Minibinder variants against the repressor YtrA

The target is the HTH-type transcriptional repressor YtrA from Planctomycetia.

Target sequence: MLLLGLSPGDDRAIYAQIADRVRFAVAAGAPKPGELVPSVRELARQLVVNPNTVARAYRELQAEGVLEAVRGTGLAVTALAPDRCRSSRRDHVRSRLRAAIAEARASGLDPSEIELILREEWDATNGEPTGSAASREGRR

Starting binder sequence: YAERRLELIWEAVRYAYKTDEYFKAFARLARRFGLLEGDTEADIQGDGRDQDVIVTTALQGLEAASDEDLLRFYDRFMRFARSQ

The predicted pose of the binder on its target:
């Protein structure tokens, strides 16, 4: 079973991809500071990965101060985690956009072509269907 | 060396998560090696979140341990795991 959100073409280790998904969720506001993340076994079952892969992702998040161990309770989101994850998310998105722009330029697209493609994809993501214009012409 | 240490550590963690018996053995051995402090009778019942605390705490100690101590921990844990 292929997990939604894990990119098959991503060359990063699976635990790093899991850590990024947790950072994204924290930045989006769920879980909140003080809330527990799923146990290693539960998340491993949901993602269909070995538990030690999840444990490694959680250890990385703990080392960077996103998660903290609460003895007798579990791993909880720290008070500073939302800000740290939002900063990390912005940097990650910036890096992805930079790489995409570099690839487009290497392929011979000039800035106006790149802007057009970006505009088209942005509009498509916002639910502006291209067929809507055709439907309007056919309206009664 | 660093890759070898990581291989041993994460293999032990993989076994610790296989069954409750392996986890209990892991935790008991980690205490004997001085890798766990505080709650010595942590309960593994419920949703398993306390297990994650125990494992991450022991990991910090294993990451800091000498190669000799890590190998002794690994060998003893795997010997116990095989006997189950």
């Amino acid at each position: 079973m292929l997990l939604l959100g894990l990119s098959p073409g991503d060359d990063r280790a699976i635990y790093a991809q899991i850590a990024d998904r947790v950072r994204f969720a924290v930045a989006a506001g769920a879980p909140k500071p003080g809330e527990l993340v799923p146990s290693v076994r539960e998340l491993a079952r949901q993602l269909v990965v070995n538990p030690n892969t999840v444990a490694r992702a959680y250890r990385e998040l703990q080392a960077e101060g996103v998660l903290e161990a609460v003895r007798g309770t579990g791993l909880a989101v720290t008070a500073l985690a939302p800000d740290r994850c939002r900063s990390s998310r912005r940097d990650h998105v910036r890096s992805r956009l930079r790489a995409a722009i570099a690839e487009a330029r290497a392929s011979g697209l000039d800035p106006s072509e790149i802007e057009l493609i970006l505009r088209e994809e942005w509009d498509a993501t916002n639910g502006e269907p291209t067929g809507s214009a055709a439907s309007r012409e056919g309206r009664r | 060396y660093a890759e070898r240490r990581l291989e041993l550590i994460w293999e032990a963690v993989r076994y610790a998560y296989k069954t409750d018996e392996y986890f209990k053995a892991f935790a008991r051995l980690a205490r004997r090696f001085g890798l766990l402090e505080g709650d010595t009778e942590a309960d593994i019942q419920g949703d398993g979140r306390d297990q994650d605390v125990i494992v991450t705490t022991a990991l910090q100690g294993l990451e800091a341990a000498s190669d000799e101590d890590l190998l002794r921990f690994y060998d003893r844990f795997m010997r116990f795991a095989r006997s189950q």

All structures here, and all gains, losses and ties in binding, are computed rather than measured.

1. Is predicted binding increased, decreased or unchanged by A16->S and D52->A in the starting binder? Result: Greatly decreased. Binder D52, in helix 4, lies against target S39, V40 and L75 and hydrogen-bonds to the V40 backbone, while binder A16 only grazes target R41. The variant cannot be placed reliably on the target. Alanine cannot supply aspartate's hydrogen bond, a plausible cause, though neither mutation is tested alone. The start remains the running best.

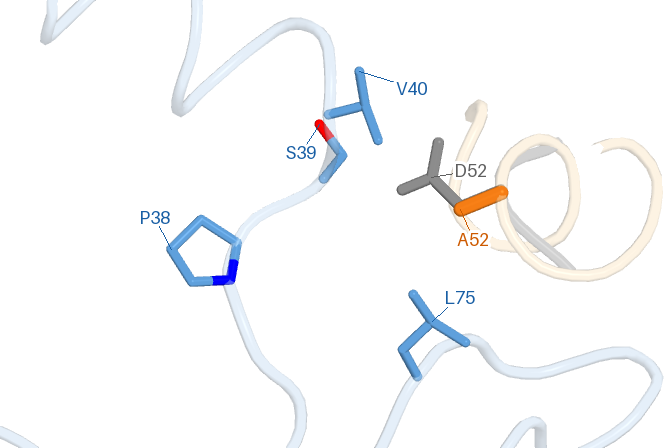
D52->A laid onto the starting pose, with the old side chain gray, the new one orange, and target P38, S39, V40 and L75 blue. These views use one predicted model apiece and draw its polar contacts as dashes; a bond that most other predictions lack is treated as absent in the text.

2. After E63->D, is the binder expected to bind more or less avidly? Result: Less avidly, it seems. Binder E63, in helix 4, forms a salt bridge with target R59, and with aspartate the binding arrangement becomes uncertain. The charge is the same but the side chain is one carbon shorter, which suggests that reach matters.

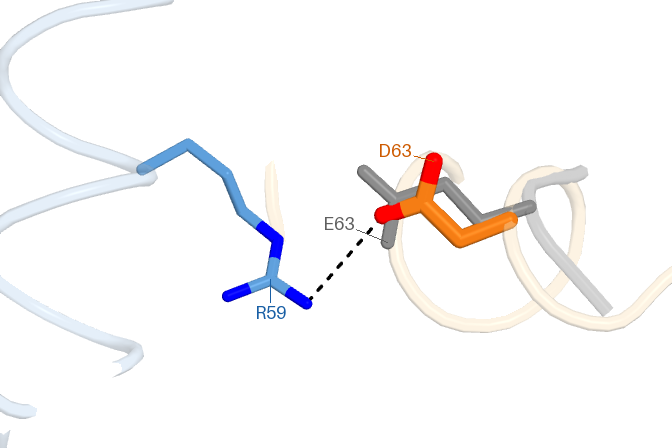
E63->D beside target R59.

3. Is predicted binding enhanced by the G48->D variant? Result: Yes, enhanced. The glycine in binder helix 4 only brushes target S39, whereas aspartate rests against target R41 and forms a salt bridge with it. That charge pairing appears to outweigh the loss of binder Q51's hydrogen bond to the same arginine. This variant becomes the running best.

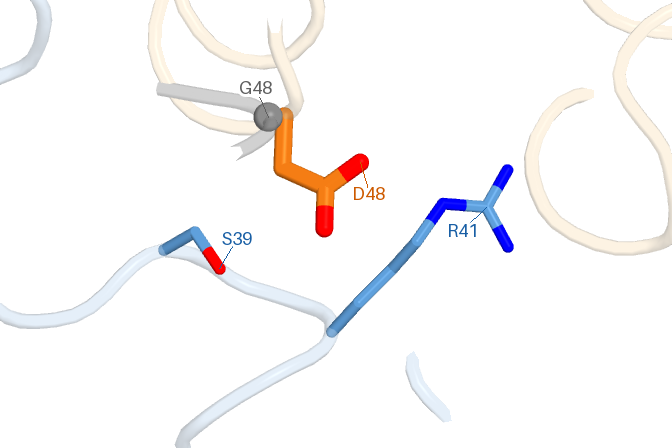
G48->D with target S39 and R41.

4. Is the variant with R14->S and D48->H predicted to bind more tightly than the running best? Result: No; predicted binding is weaker. Histidine still touches target R41 but forms no salt bridge, and serine keeps binder position 14 against target N52. Binder Q51 regains its hydrogen bond to target R41, while binder W10 loses touch with target R59. The missing salt bridge is a likely contributor, but the serine may share the blame.

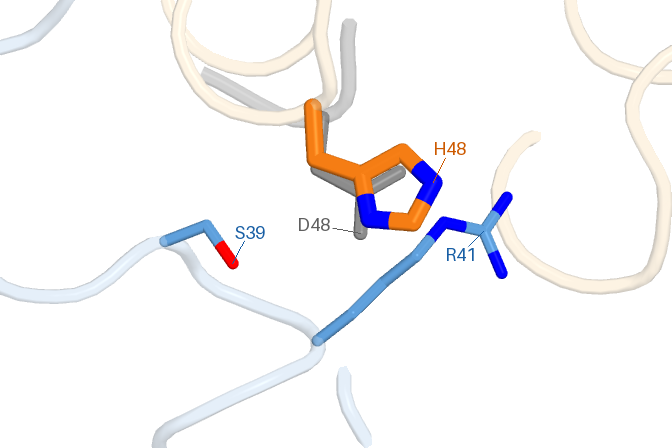
D48->H with target S39 and R41.

5. In predicted binding, is the variant with D39->S and E63->W an improvement or a regression? Result: A large regression. In the running best, binder loop residue D39 forms a salt bridge with target R71, as binder E63 does with target R59. The variant removes both acids and yields no dependable model of the complex. Lost charge pairing or tryptophan's bulk could be responsible.

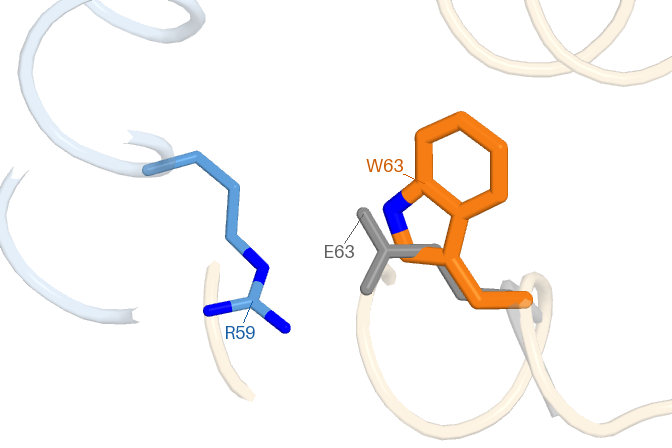
E63->W laid onto the earlier pose, beside target R59.

6. True or false: Q51->E is predicted to cost the binder some of its binding. Result: True, binding is lost in the prediction. Binder Q51 hardly reaches target R41, while glutamate forms a salt bridge with it, and binder Y17 gains contact with target A55. However, binder R49 leaves target S39, and binder T56 loses its hydrogen bond and packing with target Q62. The new salt bridge apparently does not repay these losses.

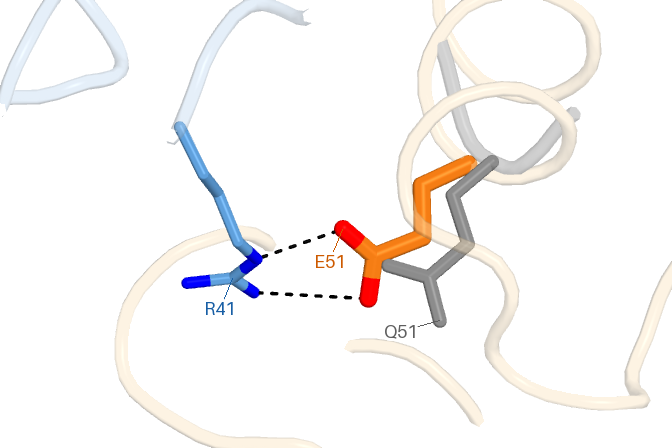
Q51->E beside target R41.

7. Do D50->I and L59->V leave computed binding increased, decreased or unchanged? Result: Greatly increased. Both sit in binder helix 4. Isoleucine gives up aspartate's hydrogen bond to the target G72 backbone but still lies against that residue, and valine touches target R59 as leucine does. Binder Y17 also gains contact with target A55. A nonpolar side chain may suit the G72 loop because burying a charge is costly, but the contacts do not clearly explain so large a gain. Both mutations enter the running best.

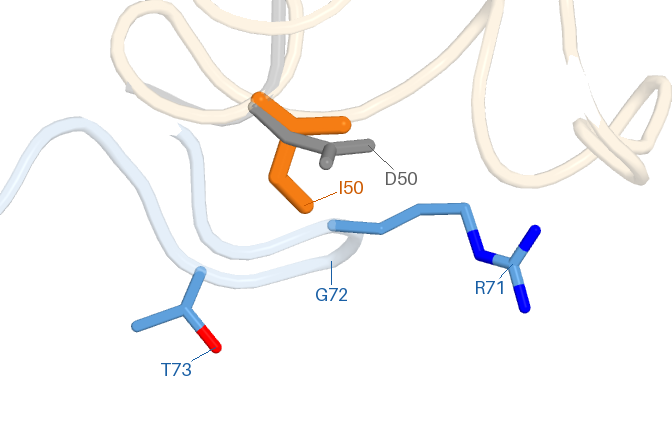
D50->I with target R71, G72 and T73.

8. After V59->K and Q60->D, is the binder expected to bind more or less avidly? Result: Far less avidly, it seems. Binder V59 and Q60 both rest against target R59, and the variant has no trustworthy placement. Lysine may repel that arginine, and the shorter aspartate may lose glutamine's packing, but these effects cannot be separated.

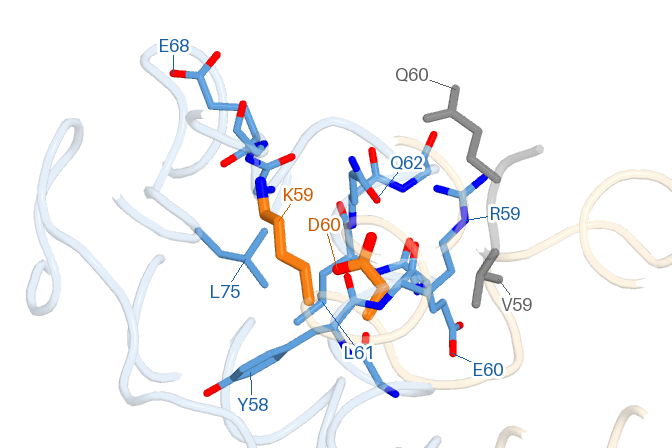
V59->K and Q60->D laid onto the earlier pose, near target Y58, R59, Q62 and their neighbours.

9. Is modelled binding enhanced by the variant with D48->S and D52->N? Result: No, sharply diminished. Binder D48 supplies a salt bridge to target R41, and binder D52 a hydrogen bond to the target V40 backbone. With both acids neutralized, the complex is no longer modelled with confidence. Asparagine is close to aspartate in shape, so lost charge is a reasonable suspect at either position.

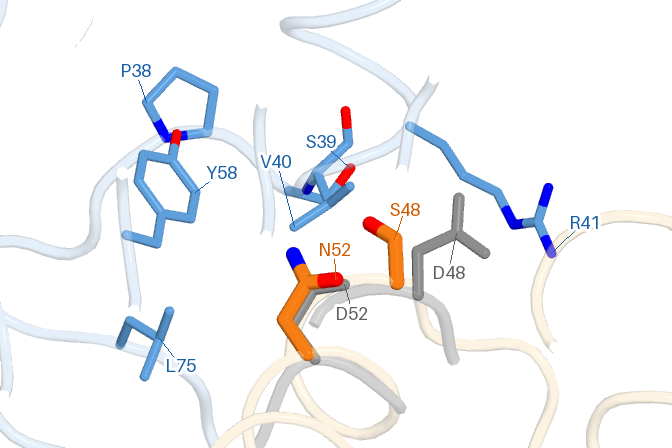
D48->S and D52->N laid onto the earlier pose, near target S39, V40 and R41.

10. Is the variant with E37->R and R49->K predicted to bind more tightly than the running best? Result: No, predicted binding is essentially unchanged. Binder loop position 37 goes from skimming target R71 to hydrogen-bonding with it through the binder backbone. At binder position 49, lysine loses arginine's hydrogen bond to the target V37 backbone and trades target L36 for P38, keeping S39. These changes may cancel or may each matter little, and neither mutation is kept.

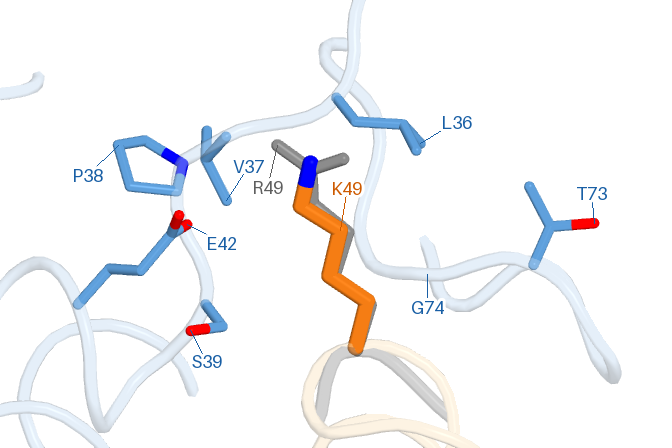
R49->K with target L36, V37, P38 and S39.

11. In predicted binding, is R14->Y an improvement or a regression over the running best? Result: Neither; it performs on par. In binder helix 1, tyrosine lies against target N52 just as arginine does, so this contact seems not to need a positive charge. R14 stays.

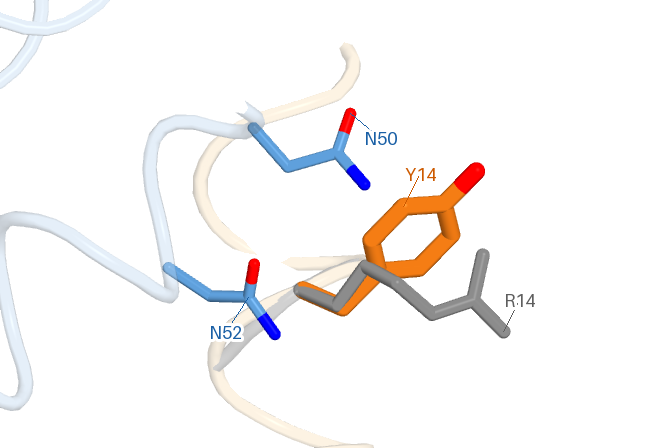
R14->Y with target N50 and N52.

12. True or false: V13->L is expected to cost the binder some of its binding. Result: True, expected binding falls. Binder V13, in helix 1, sits against target N52, which the larger leucine only grazes. Binder D52 gains contact with target L75, but this does not compensate. The compact, beta-branched valine probably fits the spot better.

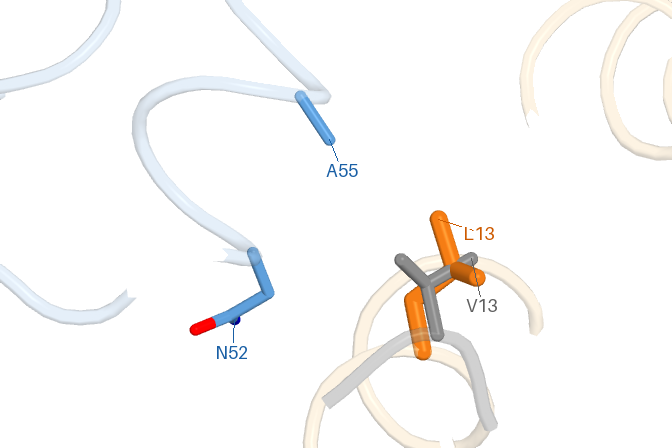
V13->L with target N52 and A55.

13. Is predicted binding increased, decreased or unchanged by V13->T and Y17->D? Result: Greatly decreased. Binder Y17 spreads across target V40, R41, P51 and A55, with its backbone hydrogen-bonded to R41, while binder V13 meets target N52. The variant finds no convincing fit. Losing the aromatic ring probably removes much of this packing, although threonine's polar hydroxyl may also contribute.

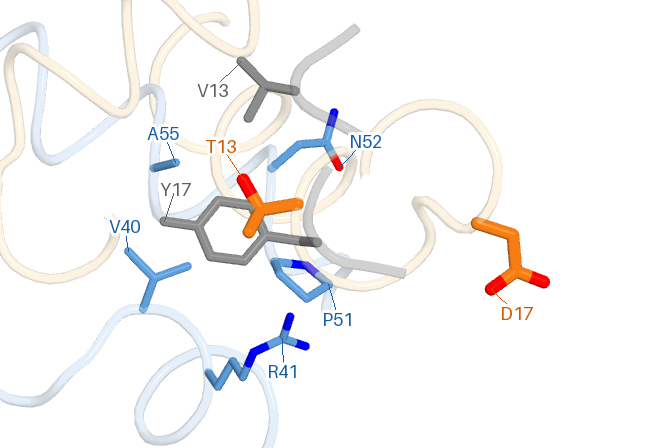
V13->T and Y17->D laid onto the earlier pose, with target V40, R41, P51, N52 and A55.

14. After R49->Y, is the binder expected to bind more or less avidly? Result: Apparently neither; predicted binding looks unchanged. Tyrosine keeps the contacts with target L36 and S39 and adds P38, but loses the hydrogen bond to the V37 backbone. Binder D52 also picks up target L75. As with lysine in variant 10, that hydrogen bond appears dispensable while packing remains. R49 stays.

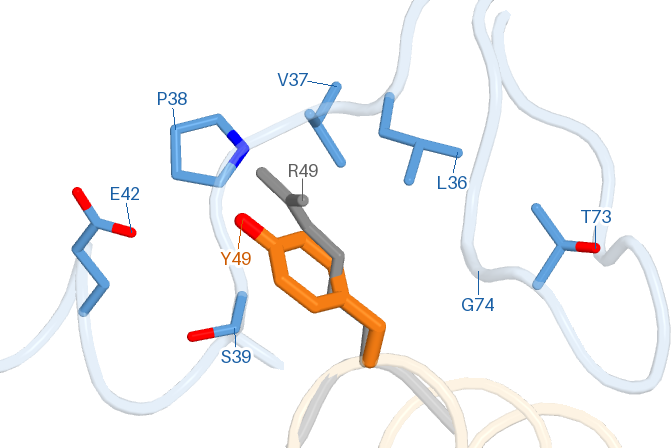
R49->Y with target L36, V37, P38 and S39.

15. Is computed binding enhanced by the variant with L6->I and G38->Y? Result: No, essentially unaltered. Before and after, binder position 6 only skims target R56, and binder position 38 only skims target R71. The backbone of binder D39 gains a hydrogen bond to that R71, with no evident benefit. Neither mutation is carried forward.

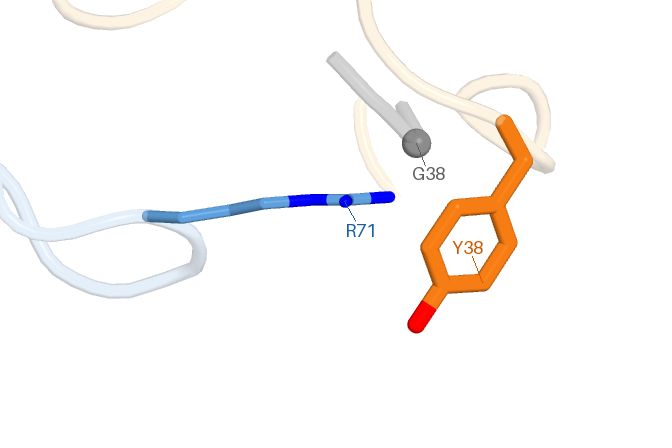
G38->Y beside target R71.

16. Is the variant with Y1->G and T56->L predicted to bind more tightly than the running best? Result: Yes, tighter binding is predicted. Binder T56, in helix 4, touches target L75, while leucine reaches target A55 and Y58 as well. Binder position 1 has no lasting contact with the target in either form. Fuller coverage of this hydrophobic patch is the likelier explanation, though leucine is not tested alone. Both mutations join the running best.

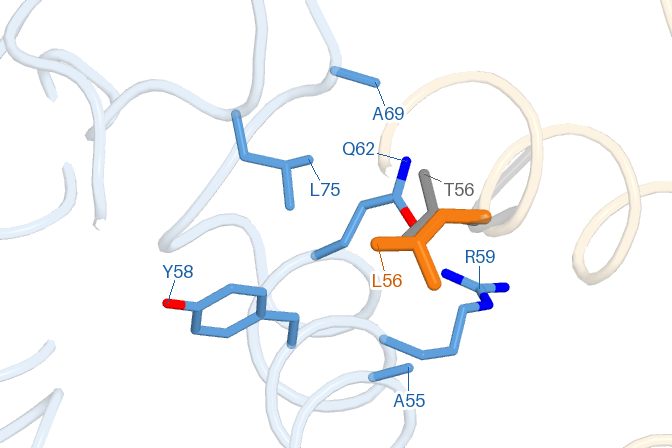
T56->L with target A55, Y58, L75 and nearby residues.

17. In modelled binding, is K18->G an improvement or a regression? Result: Neither; it is on par with the running best. Binder K18, in helix 1, makes only glancing contact with target R41, and glycine makes no consistent contact. The side chain seems to add little at the interface, and the mutation is not kept.

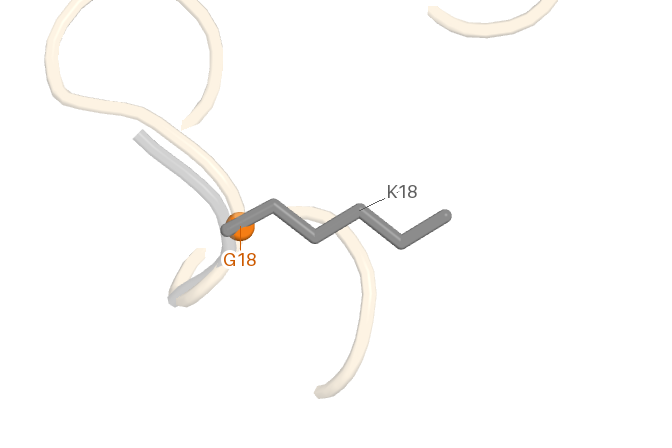
K18->G, with no target residue close enough to be drawn.

18. True or false: L6->A with D39->N is predicted to cost the binder some of its binding. Result: False; predicted binding is retained. Alanine brushes target R56 as leucine does. Binder position 39 loses its contact with target R71, and binder D43 loses its salt bridge to the same residue, suggesting that these interactions are dispensable here. The running best is unchanged.

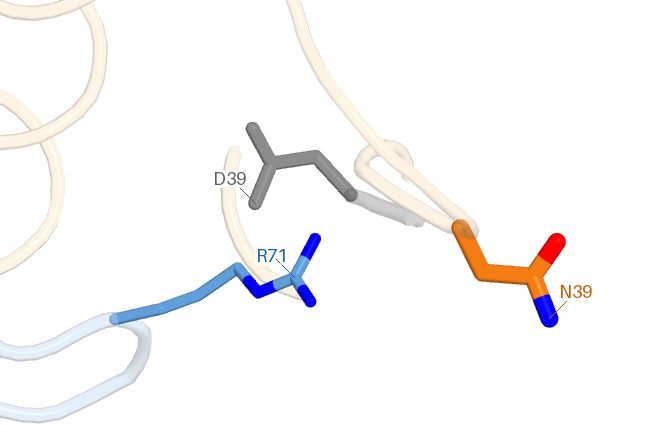
D39->N beside target R71.

19. Do W10->F and Q51->R leave predicted binding increased, decreased or unchanged? Result: Unchanged. In binder helix 1, phenylalanine keeps tryptophan's packing against target A55, R56 and R59, and its backbone hydrogen-bonds to target N52. Binder position 51 loses its faint contact with target R41, while binder E3 gains a salt bridge with target R56. The smaller ring seems sufficient in this combination, but neither mutation is kept.

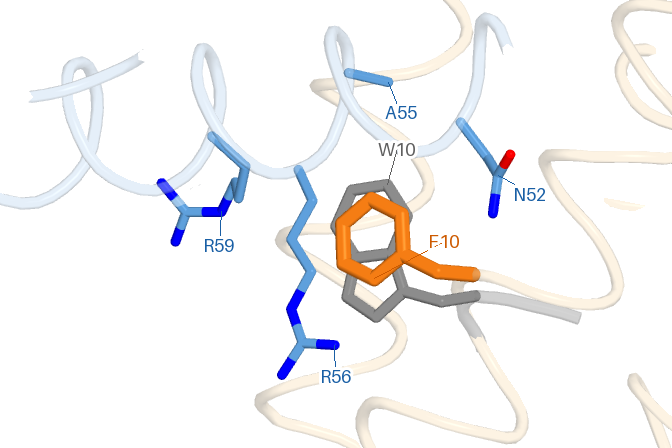
W10->F with target N52, A55, R56 and R59.

The best design overall is variant 16, which carries Y1->G, G48->D, D50->I, T56->L and L59->V. It is predicted to bind far better than the start, and its interface is modelled with confidence.

Final binder sequence: GAERRLELIWEAVRYAYKTDEYFKAFARLARRFGLLEGDTEADIQGDDRIQDVIVLTAVQGLEAASDEDLLRFYDRFMRFARSQ

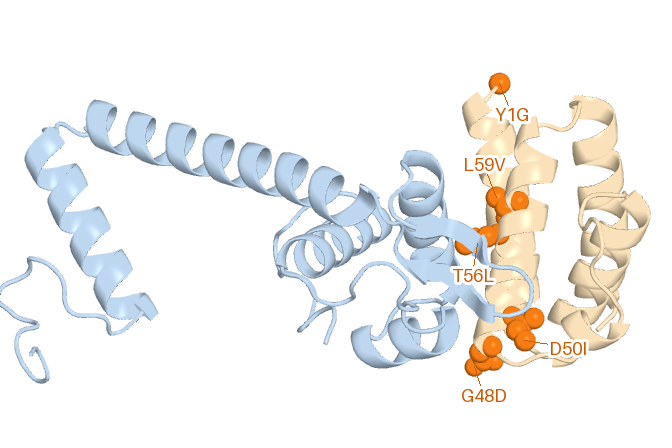
The whole final complex, with the target pale blue, the binder pale orange and the side chains that differ from the start as orange spheres.

Against YtrA, the predictions favor a binder that combines well-placed acids with nonpolar packing along helices 1 and 4. In helix 4, they favor aspartate at 52 for the target V40 backbone and glutamate at 63 to reach target R59. Aspartate at 48 also helps, although its salt bridge to target R41 is not among the final model's contacts. Leucine at 56 covers target A55, Y58 and L75, isoleucine at 50 meets target G72 and T73, and valine at 59 lies against target R59, though each of these is supported only by paired mutations. In helix 1, the predictions favor an aromatic ring at 10, compact valine at 13 and, probably, tyrosine at 17.

Binder positions 14, 18 and 49 tolerate the single mutations tried, and extra hydrogen bonds to target R71 bring no evident predicted gain. The predictions argue against shortening E63, enlarging V13 or adding an acid at 51. They also disfavor the paired mutations that remove D48, D52, E63 or Y17, or that put lysine at 59 with aspartate at 60.